Q: The target is a MoaD/ThiS family protein from Neiella, possibly just one domain of it: MIQIQTAQSLPIKFKLGATLLDDPAPHESLAKKQELLAQQFPQLRFTHIYESDAVIESGTKVYPILVPPPKVNG
The starting binder is a nanobody: QVQLQESGGGLEQPGGSLRLSCATSGVPSHILFEGWYRQAPGKQRELVATFLLGDFPGYADFVEGRFTISRDNAKNTVYLQMNGLRPEDTAVYYCHANVPGPSGMTSAQYWGQGTQVTVSS

This is the structural model for those sequences.
């Protein structure tokens, strides 16, 4: 039997620095997950999470949480 | 363990200034968040200013240029310089840290006991 399952069933984590945060809503979009993370941690409203940055680590899909670069002129 | 102790609160007049201090101990160098929240009577606790990963400073919209967060790494102290104070800034101000757990697999939040800032009308 050919099993037509995708890797979408992998657990999801969010990485901030060296720390992994839990997926607040396993069945929601990345945008909604980011919104919910920012409700738990208001500091995350200053961060960005991109689908293209996700990597698979030991059977887990890990999204890096990106902190903006330091302020520059203009 | 991790300890946070605020100081510097008090009574000020509108337009006045205060500098809040948060002495930290037991905090590793790769902290996730470190900064200030406030809670006014009858309102929810709200973020005022924060460092992310010990670097990027972020401010709530209501701050807009009046407050500045800073850090003295040698003293393990975070400051909030508050200028242009207004009566609506009246609140208990809490130092906050989000610190990686012992294994680095989780994080933990720590709060100080708070320092009262009162701005008279």
């Amino acid at each position: 039997m050919i099993q037509i399952q995708t890797a979408q069933s992998l657990p999801i984590k969010f990485k901030l620095g060296a720390t992994l945060l839990d997926d607040p809503a396993p069945h929601e979009s990345l945008a909604k997950k980011q919104e919910l993370l920012a409700q738990q941690f208001p500091q995350l409203r200053f961060t960005h999470i991109y689908e293209s940055d996700a990597v698979i680590e030991s059977g887990t899909k890990v999204y890096p949480i990106l902190v903006p670069p330091p302020k520059v002129n203009g | 363990q991790v300890q946070l102790q605020e100081s510097g609160g008090g009574l000020e007049q509108p337009g006045g200034s205060l500098r809040l201090s948060c002495a930290t101990s037991g905090v590793p160098s790769h902290i996730l968040f470190e900064g200030w929240y406030r809670q006014a009577p009858g309102k929810q606790r709200e973020l005022v200013a924060t460092f992310l990963l010990g670097d990027f400073p972020g401010y709530a919209d209501f701050v807009e240029g009046r407050f500045t967060i800073s850090r003295d790494n040698a003293k393990n102290t975070v400051y909030l310089q508050m200028n242009g104070l207004r009566p609506e800034d009246t609140a208990v101000y809490y130092c906050h840290a989000n610190v990686p757990g012992p294994s680095g697999m989780t994080s933990a939040q720590y709060w100080g006991q708070g320092t009262q800032v009162t701005v008279s009308s």
What is the site like?

A: It is largely hydrophobic. The target's helical stretch from Pro42 to Phe46 presents a polar Gln43 among nonpolar neighbors, with Phe41 just before it. The site also takes in Lys13, the stretch from Leu16 to Leu21, and a loop from Val67 to Pro70. All the structures and binding changes discussed here are computed, not measured.

Q: How does the starting nanobody sit there?

A: Numbering runs sequentially along each chain, without an antibody scheme. The binder's CDR1 covers the target's Leu16 and Phe41, while CDR2 lies against Phe46 and Val67. The binder's framework Tyr37 and CDR3 His96 hydrogen-bond to the target's Gln43.

Q: What does F33M in CDR1 do?

A: The mutant is expected to be a far weaker binder, so the starting design remains the running best. The binder's Phe33 rests against the target's Leu16, Phe41, Gln43 and Leu44, whereas with methionine the nanobody cannot be placed reliably. A flexible chain probably fills this hydrophobic patch less well than a broad, rigid ring.

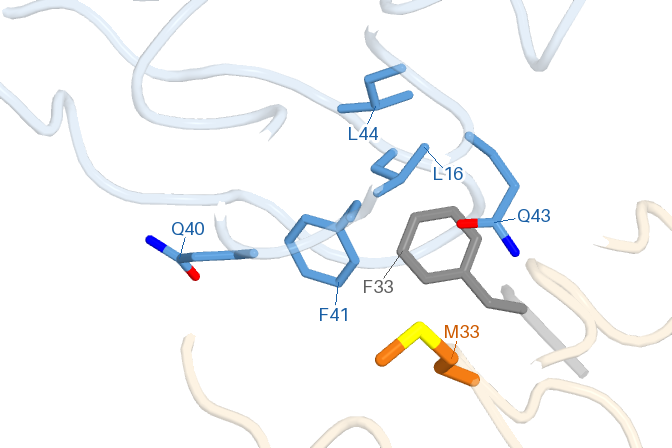
F33M near the target's Leu16, Phe41, Gln43 and Leu44, with the old side chain gray, the new one orange and target residues blue. The close-ups each come from a single predicted structure, whose polar contacts are dashed; only those that persist from model to model count as bonds in the text.

Q: What about F56Y/P57A in CDR2?

A: This is expected to be a stronger binder and becomes the running best. The binder's Tyr56 touches the target's Phe46, Val67 and Pro68, just as phenylalanine does, and neither proline nor alanine at 57 makes lasting contact. The contacts do not explain the gain, and neither replacement can be credited alone.

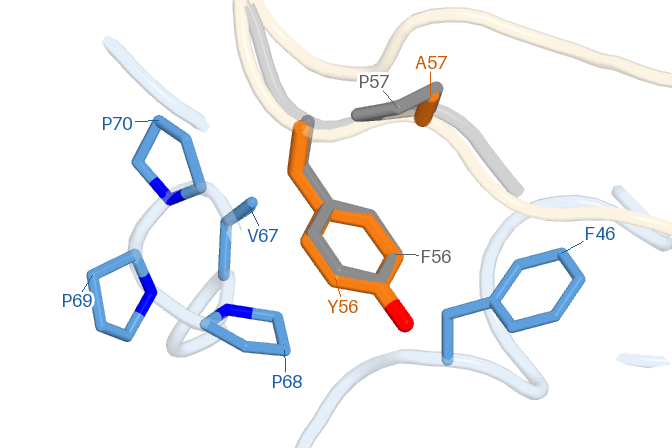
F56Y/P57A beside the target's Phe46, Val67 and Pro68.

Q: And L52Y/H96T, in CDR2 and CDR3?

A: A far weaker binder is expected. In the running best, Leu52 nestles against the target's Gln43, Phe46 and Val67, and His96 grazes Gln43. The mutant has no dependable binding arrangement. Tyrosine may be too bulky, or threonine too short to reach Gln43, but their effects cannot be separated.

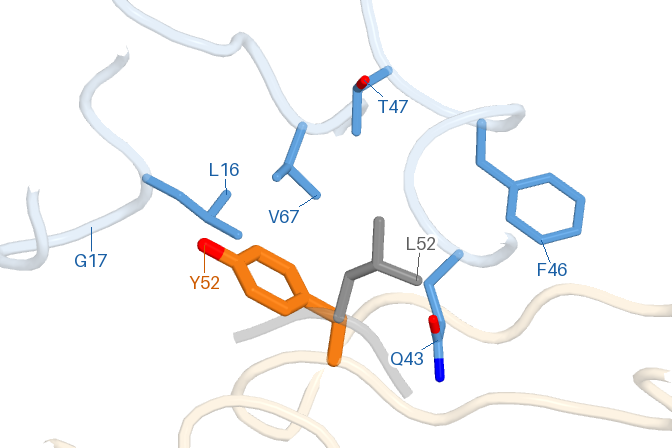
L52Y, laid onto the earlier design's pose, with the target's Gln43, Phe46 and Val67.

Q: How does L32V in CDR1 fare?

A: It is expected to be a weaker binder. The binder's Leu32 spans the target's Leu16 and Thr19, while valine reaches only Leu16. Both are hydrophobic, so the loss probably comes from the shorter reach.

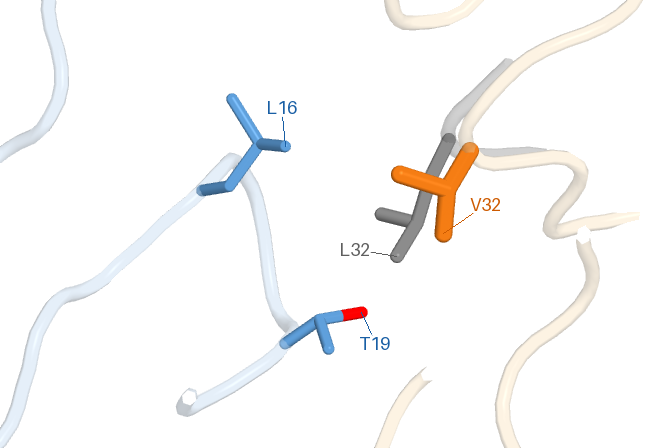
L32V next to the target's Leu16 and Thr19.

Q: What happens with T50L/L52N in CDR2?

A: The pair is expected to make a far weaker binder. The binder's Thr50 and Leu52 both lie against the target's Gln43 and Phe46, with Leu52 also meeting Val67, but the mutant's placement is uncertain. Leucine could crowd position 50, and asparagine could put a polar amide on a mostly nonpolar surface.

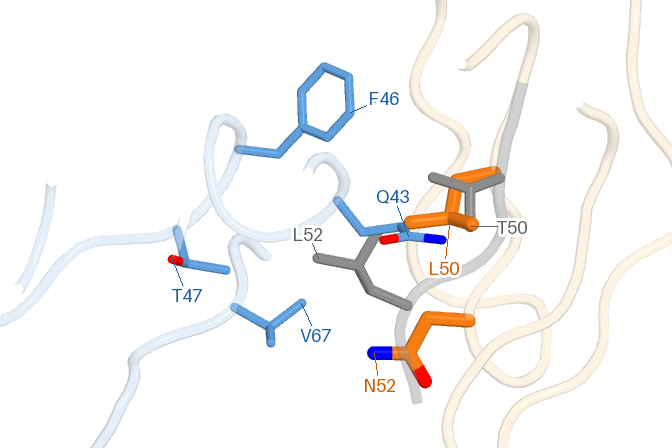
T50L/L52N, laid onto the earlier design's pose, near the target's Gln43, Phe46 and Val67.

Q: And L32V/L52D?

A: This mutant is expected to be a far weaker binder. The leucines' contacts, with the target's Leu16 and Thr19 from position 32 and with Gln43, Phe46 and Val67 from 52, give way to an unreliable model. L32V alone costs less, which suggests that aspartate adds to the damage, plausibly because burying a charge against Phe46 and Val67 is unfavorable.

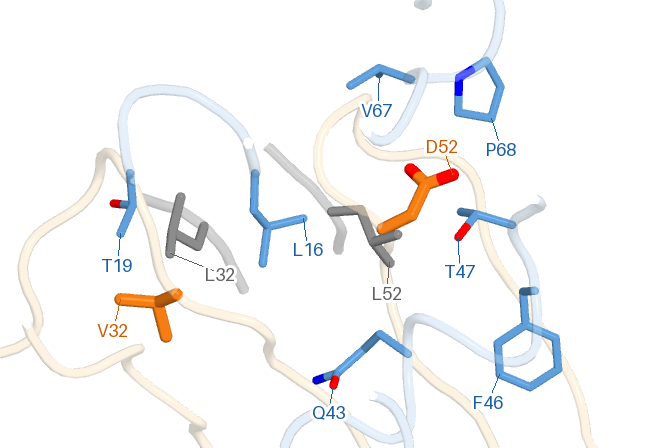
L32V/L52D with the target's Leu16, Thr19, Gln43, Phe46 and Val67.

Q: What does D55G in CDR2 do?

A: The result is expected to be a far weaker binder. In the running best, Asp55 leans on the target's Pro70, which glycine only brushes. Nearby, the binder's Leu52 loses contact with the target's Phe46, Leu53 with Gly17, and Tyr56 with Val67. This spread suggests that aspartate helps hold CDR2 in shape and glycine lets it loosen.

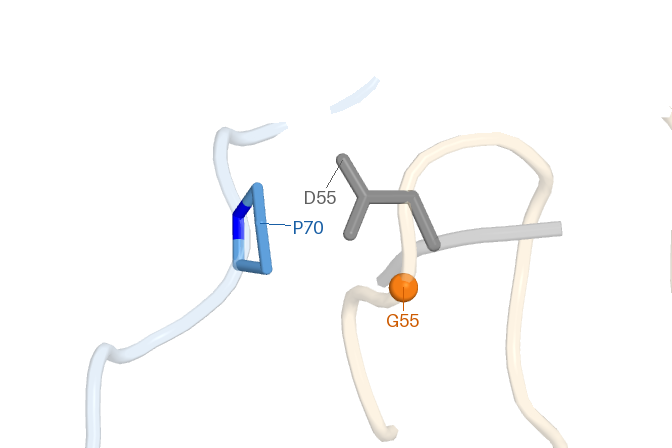
D55G beside the target's Pro70.

Q: What about L52I/G104N, in CDR2 and CDR3?

A: Expected to be a stronger binder, this mutant becomes the running best. The binder's Ile52 keeps leucine's contacts with the target's Gln43, Phe46 and Val67. Where Gly104 only skims the target's Leu20, Asn104 rests on Ala18 and forms a backbone-to-backbone hydrogen bond with Leu20. That attachment is a plausible source of the gain, though neither replacement is isolated.

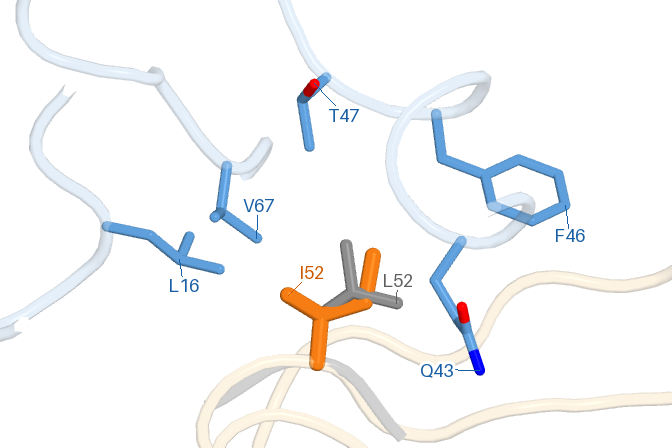
L52I among the target's Leu16, Gln43, Phe46 and Val67.

Q: And T106G in CDR3?

A: It is expected to be a stronger binder and takes over as the running best. The binder's Thr106 hardly meets the target's Thr19, whereas Gly106 makes a backbone hydrogen bond with the Leu20 backbone. The binder's Tyr37 also gains contact with the target's Pro42. Removing the side chain probably lets CDR3 settle closer to the target's strand.

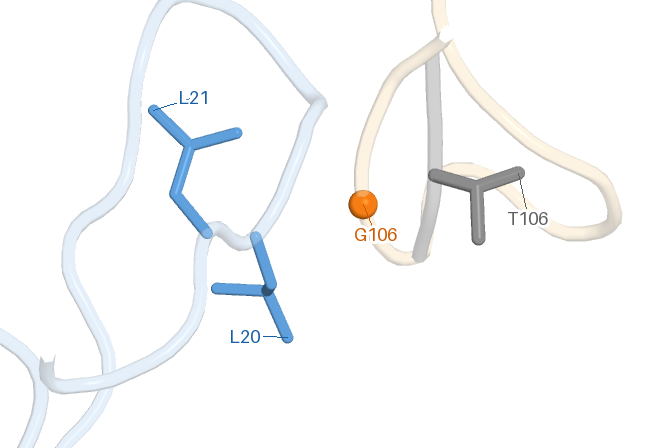
T106G near the target's Leu20 and Leu21.

Q: How does Y56S in CDR2 fare?

A: A weaker binder is expected. The binder's Tyr56 covers the target's Phe46, Val67 and Pro68, while serine keeps only Pro68 and hydrogen-bonds to its backbone. The binder's Leu47 and Leu53 pick up contacts with Phe46 and Val67, respectively, but these gains apparently cannot make up for the aromatic ring.

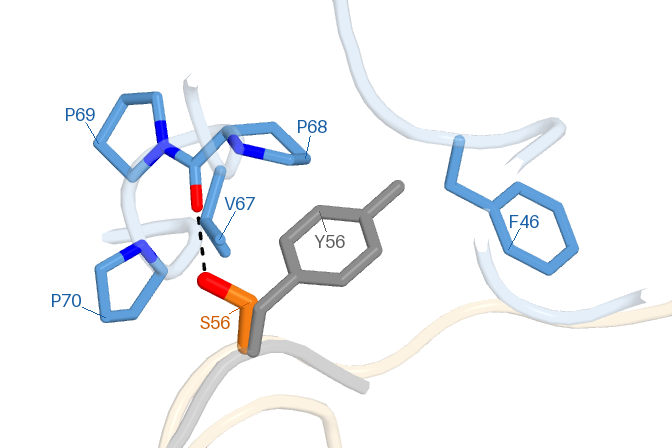
Y56S by the target's Phe46, Val67 and Pro68.

Q: What happens with F33L/Y59R, in CDR1 and CDR2?

A: The mutant is expected to be a weaker binder. The binder's Leu33 retains the target's Leu16, Phe41 and Gln43 but misses Leu44. Tyr59 lightly touches the target's Arg45 and Phe46, and arginine only Phe46. Although the binder's Asn98 gains contact with Phe41, poorer filling at 33 or a positive charge near Arg45 may outweigh it.

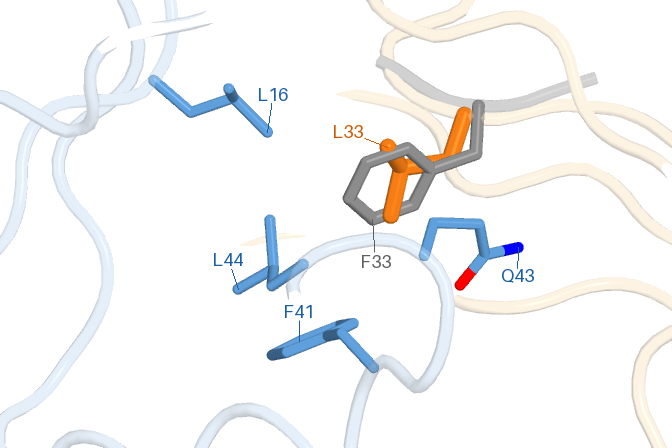
F33L with the target's Leu16, Phe41, Gln43 and Leu44.

Q: And F33L/M105D, in CDR1 and CDR3?

A: This too is expected to be a weaker binder. The binder's Leu33 again misses the target's Leu44, and Leu32 loses Leu16. Met105 lies on the target's Leu20, while aspartate trades that for a salt bridge with the target's Lys13, close to the like-charged Asp22. Repulsion may offset the bridge. Both F33L mutants lose ground, which casts suspicion on that replacement without isolating it.

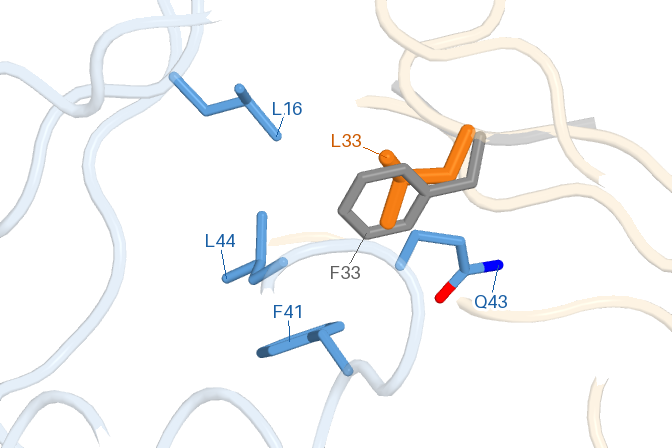
F33L amid the target's Leu16, Phe41, Gln43 and Leu44.

Q: What about I52L/H96A?

A: It is expected to be a far weaker binder. In the running best, Ile52 contacts the target's Gln43, Phe46 and Val67, and His96 hydrogen-bonds to Gln43, but the mutant has no trustworthy docked position. Leucine at 52 is compatible with the earlier designs, so suspicion falls on alanine, whose side chain cannot hydrogen-bond.

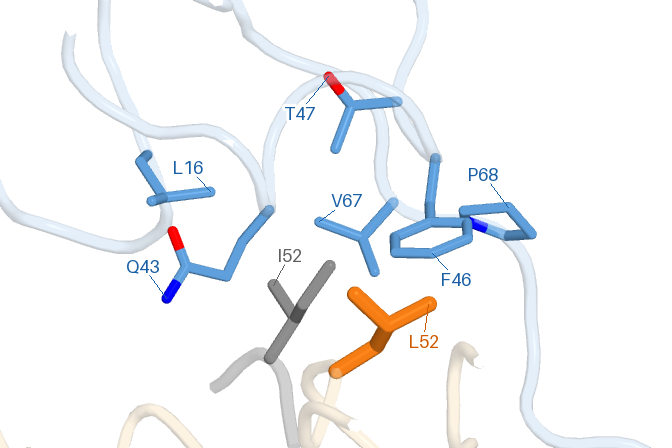
I52L, laid onto the earlier design's pose, near the target's Gln43, Phe46 and Val67.

Q: What does G106L in CDR3 do?

A: A weaker binder is the expected result. The binder's Gly106 bonds to the target's Leu20 backbone, whereas leucine makes no persistent contact. The binder's Asn104 also loses Ala18 and its bond to Leu20, and Tyr37 loses Pro42. As with threonine, a side chain here seems to hinder CDR3's approach to the strand.

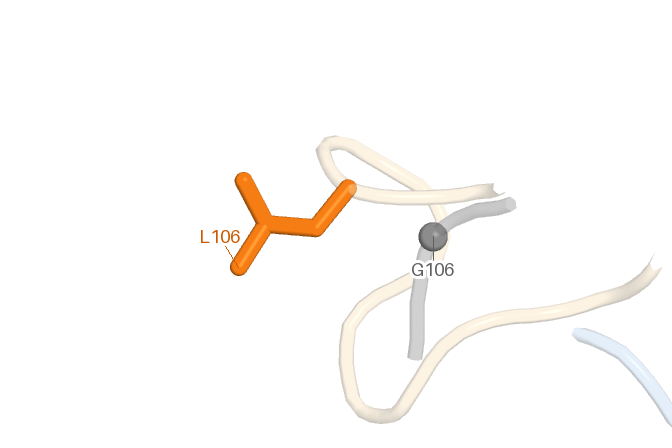
G106L, with the old binder laid onto the new pose and no target residue close enough to be drawn.

Q: And N98R in CDR3?

A: This mutant is expected to be a far weaker binder. The binder's Asn98 only grazes the target's Phe41, yet with arginine the complex cannot be modelled with confidence. A long, charged side chain may not fit beside that ring.

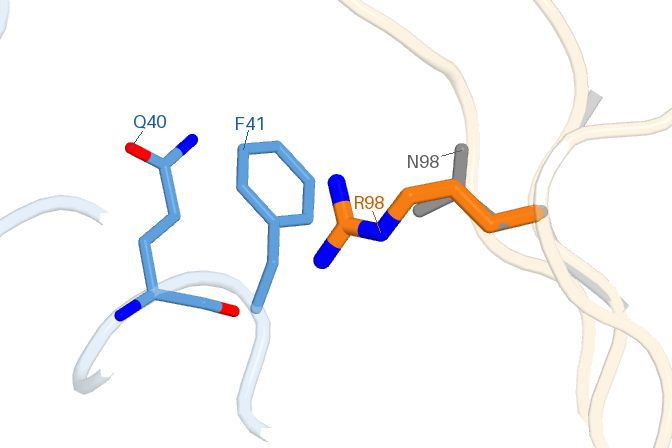
N98R, laid onto the earlier design's pose, next to the target's Gln40 and Phe41.

Q: How does Y59F/N98V fare?

A: It is expected to be about as strong a binder as the running best, which stays in place. The binder's Val98 sits more fully against the target's Phe41 than asparagine does. Phe59 keeps tyrosine's faint touch on Phe46 but not on Arg45, and the binder's Asp55 loses Pro70. These small changes may cancel.

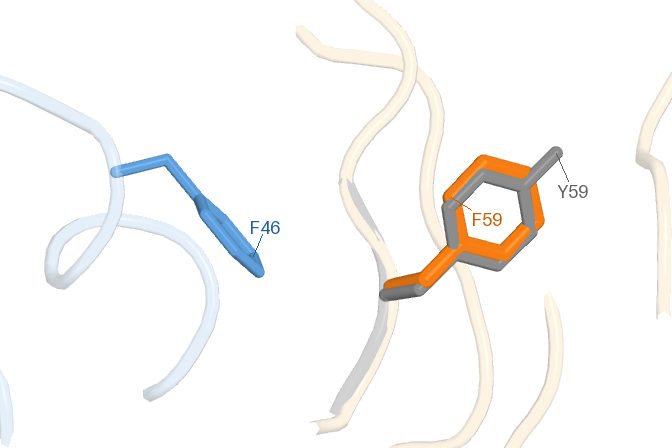
Y59F near the target's Phe46.

Q: Which design is best overall?

A: The one carrying L52I/F56Y/P57A/G104N/T106G, which is expected to be a far stronger binder than the start and has a confidently modelled interface.
Its sequence is: QVQLQESGGGLEQPGGSLRLSCATSGVPSHILFEGWYRQAPGKQRELVATFILGDYAGYADFVEGRFTISRDNAKNTVYLQMNGLRPEDTAVYYCHANVPGPSNMGSAQYWGQGTQVTVSS

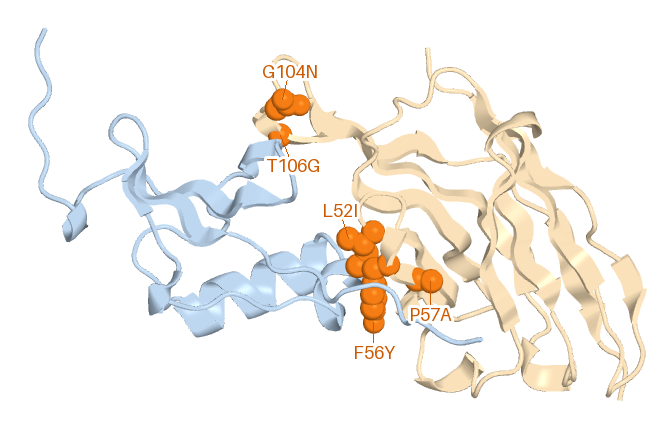
The whole final complex, with the target pale blue, the binder pale orange and the side chains that differ from the start as orange spheres.

Q: What does this target want from a binder?

A: The predictions favor well-fitted hydrophobic side chains around the target's Gln43, with the binder's Tyr37 and His96 hydrogen-bonding to it. In CDR1 they favor Leu32, long enough to reach Thr19, and Phe33 across Leu16, Phe41 and Leu44. In CDR2 they favor a small Thr50, isoleucine or leucine at 52 and an aromatic ring at 56 over the Phe46 and Val67 patch, with Asp55 beside Pro70. In CDR3 they favor Asn104 and Gly106 bonding through their backbones to the target's Leu20, and Met105 resting on it.

They disfavor shortening 32, giving up the ring at 33 or 56, glycine at 55, arginine at 98, and threonine or leucine at 106. Polar, charged or bulky residues at 52 and the loss of His96 also look risky, though that evidence comes from paired replacements.